# Nanobody variants against a PemK/MazF family toxin

Our target is a type II toxin-antitoxin system PemK/MazF family toxin from Lactobacillales.

Target sequence: MEPMELYIADVPFDENNQSKIRPALVVEVKSKYVTLFKITSQYTHKSETIKELYYPIKDWHAAGLKTASYVDTHRTYDVTKAAVFNRRPLGKLTAHDIMSLYEFIQKKH

Starting nanobody, numbered sequentially along the chain: QLQLVESGGGLVQPGGSLRLSCEASGSLADYKVAAWYRQAPGKQRELVAWITDSGSIAYADSVKGRFTISRDNAKNTVYLQMNSLRPEDTAIYYCAANKSLVNPRDLHWGKGTPVTVSS

In silico complex, binder last:
């Protein structure tokens, strides 16, 4: 498990104690925990303020995603490694997307 | 408290080459990102080249095929080989390093090394 790999993980909701199994981007690997961004394809149903923090993945197919998807950068989530279900990643962001995502976060945050 | 010191800048004719070095005072191996930025007079600082601790590399479109970033953790040094230099490459070049792939506020900067490309 390495930064910028994509996994299926059990990620908490912001608004309650529930969680959802969804694609997630690994951004940091600690000894017990993994720091994630959520991945979503549900862009158009969000407020304009929230949509400004969604990074559109350019090479989503090459990264191992099946549909056009976004990195939700509004916050990170720390989950236990047990919450990450796959032993192998779905894929990894391309170098183009890694650089573009970093610049996106710098500009918006 | 990482300190970054750039060297290798100077005057060069169009079509020439320079190799920039960035020497770190601490362990560069602890850093997820090393990068080169540049700032031309009157312009915003721009990302030129990027390398992660896992070896992923990216370039700005304007330098792709001409510039090469590399990283030598044993020497605590990041390099930028600049070939086929053009007048528009004239800028102050800054080395940067970050412990995070996602938190730009942890970015450490060097003091910069000037590069002038002119006939």
């Amino acid at each position: 498990m390495e930064p910028m790999e994509l996994y299926i993980a059990d990620v908490p909701f912001d608004e309650n104690n529930q969680s959802k199994i969804r694609p997630a981007l690994v951004v940091e690997v600690k000894s017990k925990y993994v720091t994630l961004f959520k991945i979503t394809s549900q862009y158009t149903h969000k407020s304009e303020t929230i949509k400004e923090l969604y990074y559109p993945i350019k090479d989503w197919h090459a990264a191992g995603l099946k549909t056009a998807s976004y990195v939700d950068t509004h916050r990170t989530y720390d989950v236990t490694k047990a919450a990450v279900f796959n032993r192998r990643p779905l894929g990894k962001l391309t170098a183009h997307d890694i650089m573009s995502l970093y610049e996106f976060i710098q500009k918006k945050h | 408290q990482l300190q970054l010191v750039e060297s290798g800048g100077g005057l060069v004719q169009p079509g020439g080459s320079l190799r920039l070095s960035c020497e770190a005072s601490g362990s560069l191996a602890d850093y997820k990102v090393a990068a080169w930025y540049r700032q031309a007079p009157g312009k915003q600082r721009e990302l030129v080249a990027w390398i992660t601790d896992s070896g992923s590399i990216a370039y700005a479109d304007s330098v792709k095929g001409r510039f090469t970033i590399s990283r030598d953790n044993a020497k605590n040094t990041v390099y930028l080989q600049m070939n086929s230099l053009r007048p528009e490459d004239t800028a102050i070049y800054y080395c940067a390093a970050n412990k995070s792939l996602v938190n730009p506020r942890d970015l450490h900067w060097g003091k910069g090394t000037p590069v002038t490309v002119s006939s």

Every structure and binding effect we discuss is a computed prediction, not a measurement.

## Glutamine in place of Lys32

Swapping in glutamine in place of Lys32, in CDR1, is predicted to leave the nanobody a far stronger binder. Lysine has no steady partner, whereas glutamine hydrogen-bonds to the backbone of target Val27. That bond plausibly helps, though other contacts shift too: binder Trp50 gains target Met4, for instance, while binder Asn98 loses its hydrogen bond to target Tyr102. This variant becomes the current lead.

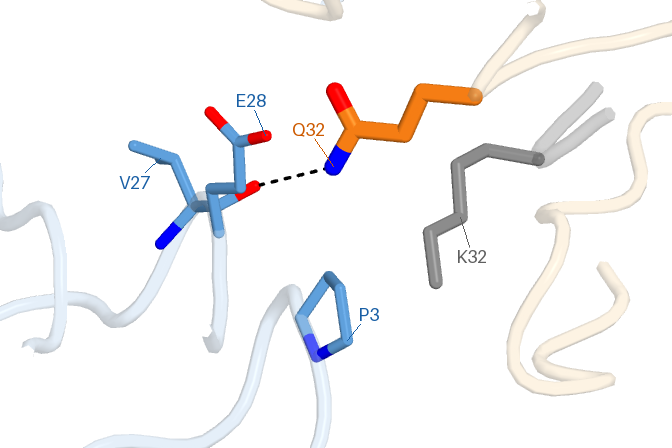
Glutamine (orange) in place of Lys32 (gray), with target Pro3, Val27 and Glu28 in blue. The close-ups each come from a single predicted structure, whose polar contacts are dashed; the discussion ignores those that don't recur across predictions.

## Glycine in place of Tyr59

With glycine in place of Tyr59, in CDR2, predicted affinity moves downward. Both residues only graze target Ala95 and Met99, so direct contact explains little. Elsewhere, binder Tyr37 loses its hydrogen bond to target Glu103, perhaps because flexible glycine loosens the binding face. We keep tyrosine.

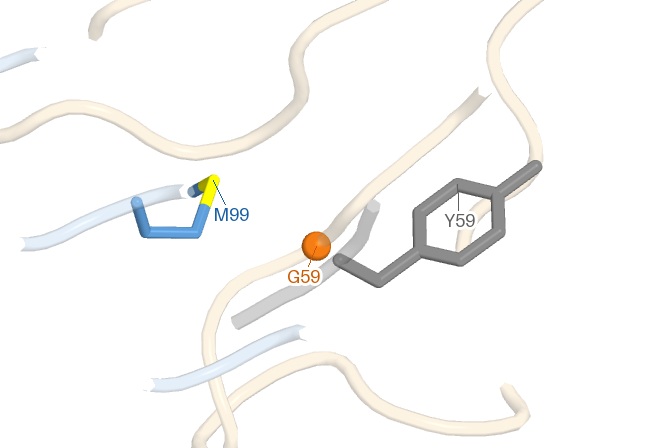
Glycine in place of Tyr59, with target Met99.

## Glutamine in place of Leu101

If we introduce glutamine in place of Leu101, in CDR3, binding is expected to weaken sharply. Leucine rests against target Met4, Val27 and Tyr102, while the glutamine variant cannot be placed reliably on the target. A polar amide probably suits this greasy patch poorly.

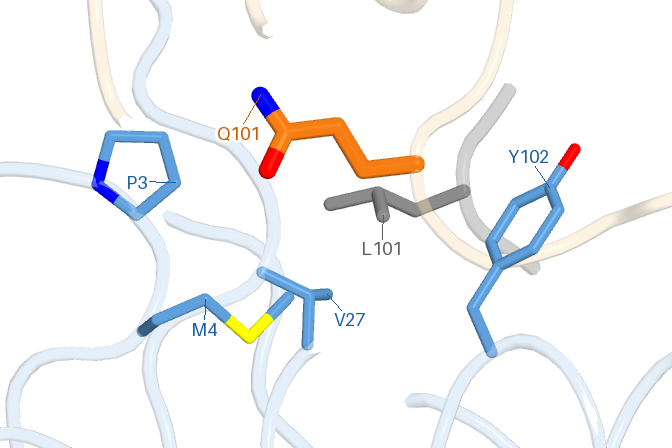
Glutamine in place of Leu101, with target Pro3, Met4, Val27 and Tyr102.

## Tyrosine in place of Gln32

Putting tyrosine in place of Gln32 leaves a far weaker predicted binder. The tyrosine lies against target Pro3 and Glu28 and hydrogen-bonds to the backbone of target Val29, but the bond to target Val27 is gone. Binder Tyr37 also switches its bond from target Glu103 to Gln106. The new contacts apparently fail to repay those they displace.

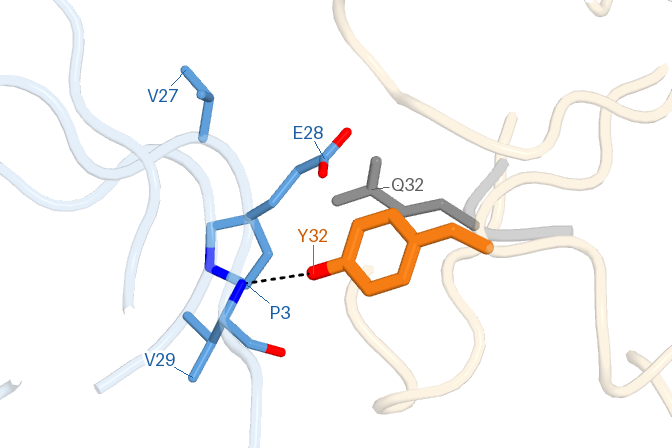
Tyrosine in place of Gln32, with target Pro3, Val27, Glu28 and Val29.

## Asparagine in place of Ser56

With asparagine in place of Ser56, in CDR2, computed affinity moves steeply downward. In the current lead, serine hydrogen-bonds to target Lys92. The variant yields no dependable bound arrangement, so we can only suspect that its larger polar group fits poorly where the small hydroxyl sits.

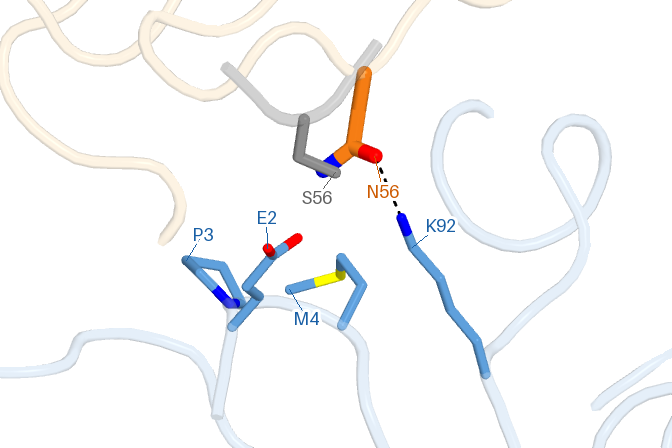
Asparagine in place of Ser56, with target Glu2, Pro3, Met4 and Lys92.

## Phenylalanine in place of Gln32

If phenylalanine goes in place of Gln32, binding is predicted to weaken greatly. The modelled complex is too uncertain to read contacts from, but a phenyl ring cannot reproduce glutamine's hydrogen bond to the backbone of target Val27. Taken with tyrosine, this suggests that aromatic bulk is unwelcome here. Glutamine stays.

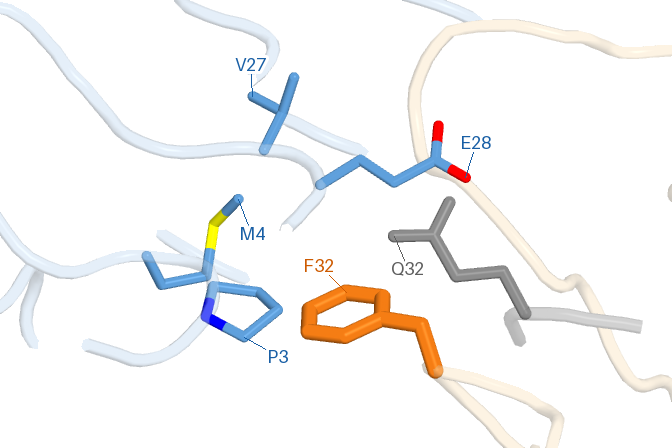
Phenylalanine in place of Gln32, with target Pro3, Met4, Val27 and Glu28.

## Leucine in place of Val102

Swapping in leucine in place of Val102, in CDR3, is expected to leave a much weaker binder. Both side chains nestle against target Val27, Phe37 and Thr76. However, binder Pro104 shifts from target His109 to Ile105, and binder Tyr37 loses its bond to target Glu103. Leucine's extra length may push the binder out of register.

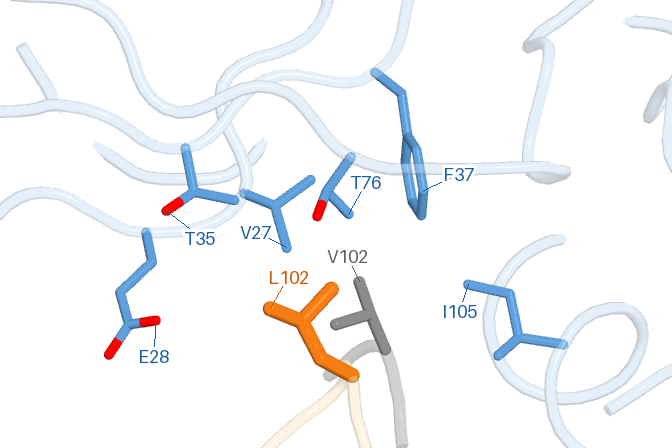
Leucine in place of Val102, with target residues including Val27, Phe37, Thr76 and Ile105.

## Tyrosine in place of Asn98

With tyrosine in place of Asn98, in CDR3, modelled affinity falls a long way. Asparagine only brushes target Tyr102 and Gln106, and with tyrosine no trustworthy complex emerges. Light contact need not mean there is room for a large ring.

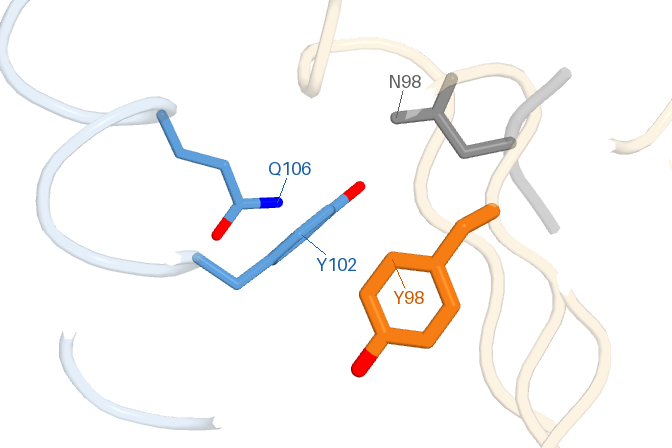
Tyrosine in place of Asn98, with target Tyr102 and Gln106.

## Phenylalanine in place of Asn98

If we introduce phenylalanine in place of Asn98, predicted binding weakens severely. Asparagine's light touch on target Tyr102 and Gln106 again gives way to an uncertain placement. Dropping the hydroxyl rescues nothing, which points to the ring itself as the likely problem.

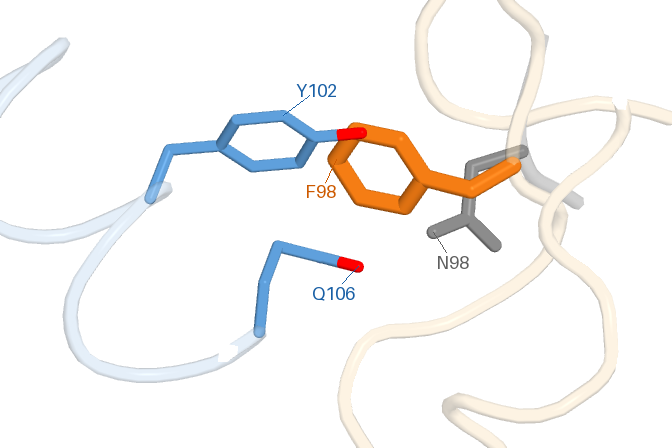
Phenylalanine in place of Asn98, laid onto the current lead's pose, with target Tyr102 and Gln106.

## Isoleucine in place of Leu101

Putting isoleucine in place of Leu101 is predicted to leave a stronger binder. Leucine meets target Met4, Val27 and Tyr102, yet isoleucine keeps only Met4, so the contacts do not explain the gain. Isoleucine is still hydrophobic, and its branch near the backbone may steady the loop. This variant, which retains Gln32, becomes the current lead.

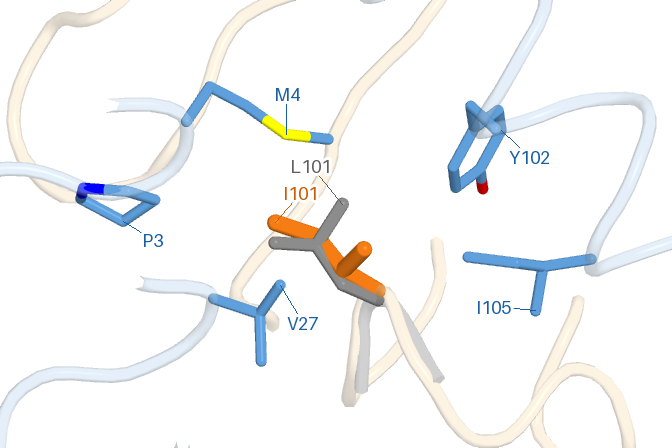
Isoleucine in place of Leu101, with target Pro3, Met4, Val27, Tyr102 and Ile105.

## Threonine in place of Val102

With threonine in place of Val102, computed affinity hardly moves. Threonine has nearly valine's shape and sits against the same target residues, Val27, Phe37 and Thr76. Recalling leucine, we can infer that size and shape matter more here than strict hydrophobicity. The current lead keeps valine.

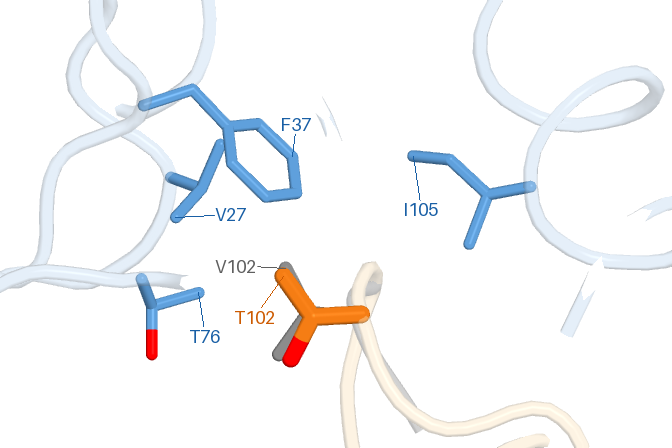
Threonine in place of Val102, with target Val27, Phe37, Thr76 and Ile105.

## Methionine in place of Val33

If methionine goes in place of Val33, in CDR1, binding is expected to weaken sharply. Either residue leans on target Tyr102. Binder Ile101 even gains target Val27 and Tyr102, but binder Tyr37 loses its bond to target Glu103. The longer side chain may disturb how the binder sits on this helix.

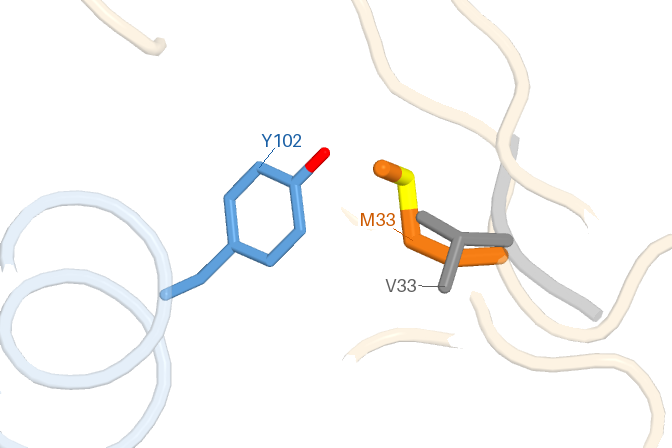
Methionine in place of Val33, with target Tyr102.

## Leucine in place of Ser56

Swapping in leucine in place of Ser56 is predicted to leave about as good a binder. In the current lead, serine now only skims target Glu2, Pro3 and Lys92. Leucine reaches the nonpolar target residues Met4 and Ile98, a sensible chemical match that brings no clear benefit. We do not carry it forward.

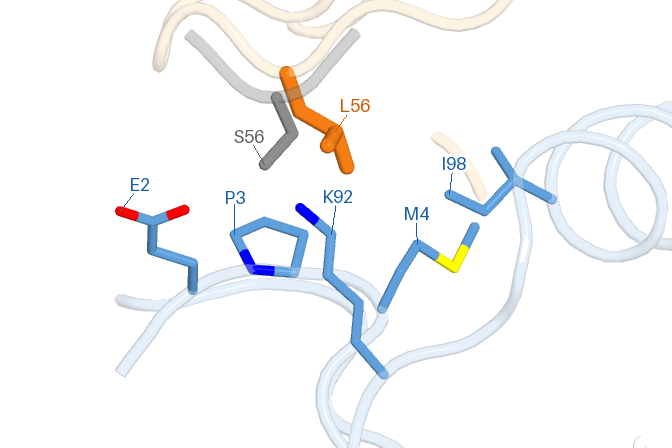
Leucine in place of Ser56, with target Glu2, Pro3, Met4, Lys92 and Ile98.

## Phenylalanine in place of Pro104

With phenylalanine in place of Pro104, in CDR3, modelled affinity stays roughly level. Proline contacts target Gln106 and His109, whereas phenylalanine covers target Tyr102, Ile105 and Gln106. Binder Asn98 gains a hydrogen bond to target Tyr102, while binder Tyr37 loses its bond to target Glu103. Gains and losses seem to cancel, and proline stays.

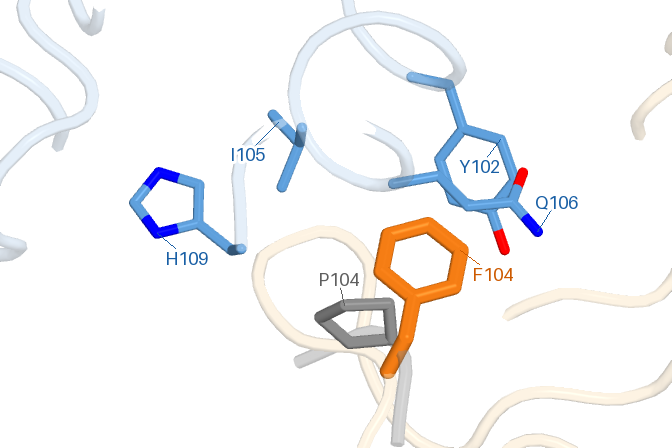
Phenylalanine in place of Pro104, with target Tyr102, Ile105, Gln106 and His109.

## Serine in place of Asn98

If we introduce serine in place of Asn98, binding is predicted to weaken. Serine hydrogen-bonds to target Tyr102, which asparagine only grazes. But binder Tyr37 loses its bond to target Glu103, and binder Pro104 trades target His109 for Ile105. The rearrangement may cost more than the new bond returns.

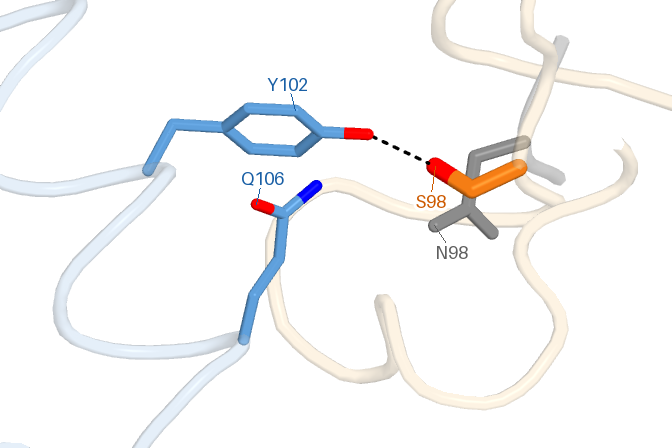
Serine in place of Asn98, with target Tyr102 and Gln106.

## Valine in place of Ser56

Putting valine in place of Ser56 leaves a stronger predicted binder. Where serine skims target Glu2, Pro3 and Lys92, valine settles against Glu2, in a loop at the start of the target chain. Its compact, branched shape may fit this spot better than leucine or asparagine does. This variant becomes the current lead.

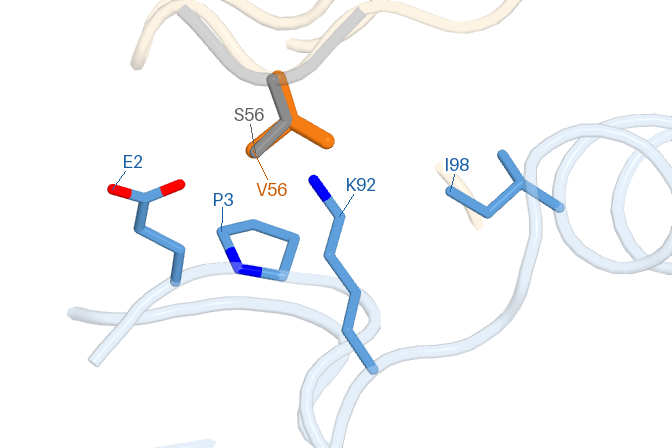
Valine in place of Ser56, with target Glu2, Pro3, Lys92 and Ile98.

## Gln32, Val56 and Ile101 together

The best design overall carries glutamine in place of Lys32, valine in place of Ser56 and isoleucine in place of Leu101. Its interface is confidently modelled, and its predicted binding is far better than that of the starting nanobody.

Final sequence: QLQLVESGGGLVQPGGSLRLSCEASGSLADYQVAAWYRQAPGKQRELVAWITDSGVIAYADSVKGRFTISRDNAKNTVYLQMNSLRPEDTAIYYCAANKSIVNPRDLHWGKGTPVTVSS

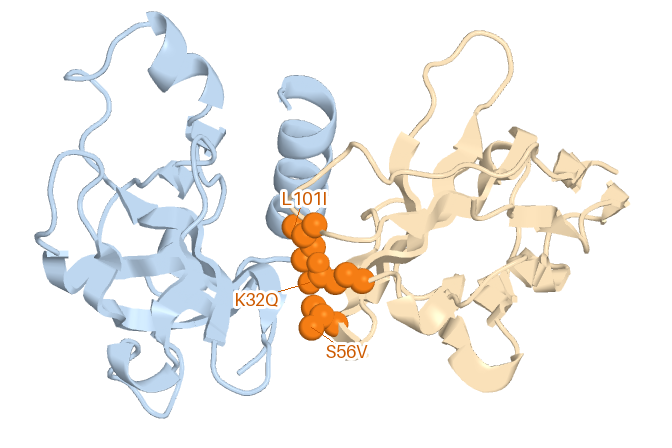
The whole final complex, with the target pale blue, the binder pale orange and the side chains that differ from the start as orange spheres.

So what does this target want? The predictions favor a largely nonpolar face against its helix from Ala95 to Gln106, supplied by binder Val33, Leu47, Trp50 and Ala58. Binder Pro104 covers the helix's far end, where phenylalanine does about as well. Hydrogen bonds join binder Gln32 to the backbone of target Val27, binder Asn98 to target Gln106, and the binder's framework Tyr37 to target Glu103.

Among the binder side chains compared, the predictions favor glutamine at 32, asparagine at 98, and residues branched close to the backbone at four positions: valine at 33 and 56, isoleucine at 101, and valine or threonine at 102.

They disfavor aromatic rings at 32 and 98, longer side chains at 33 and 102, amides at 56 and 101, glycine at 59 and serine at 98. They also suggest preserving binder Tyr37's bond to target Glu103, since several poorer variants lose it, although the Phe104 variant does so at no clear cost.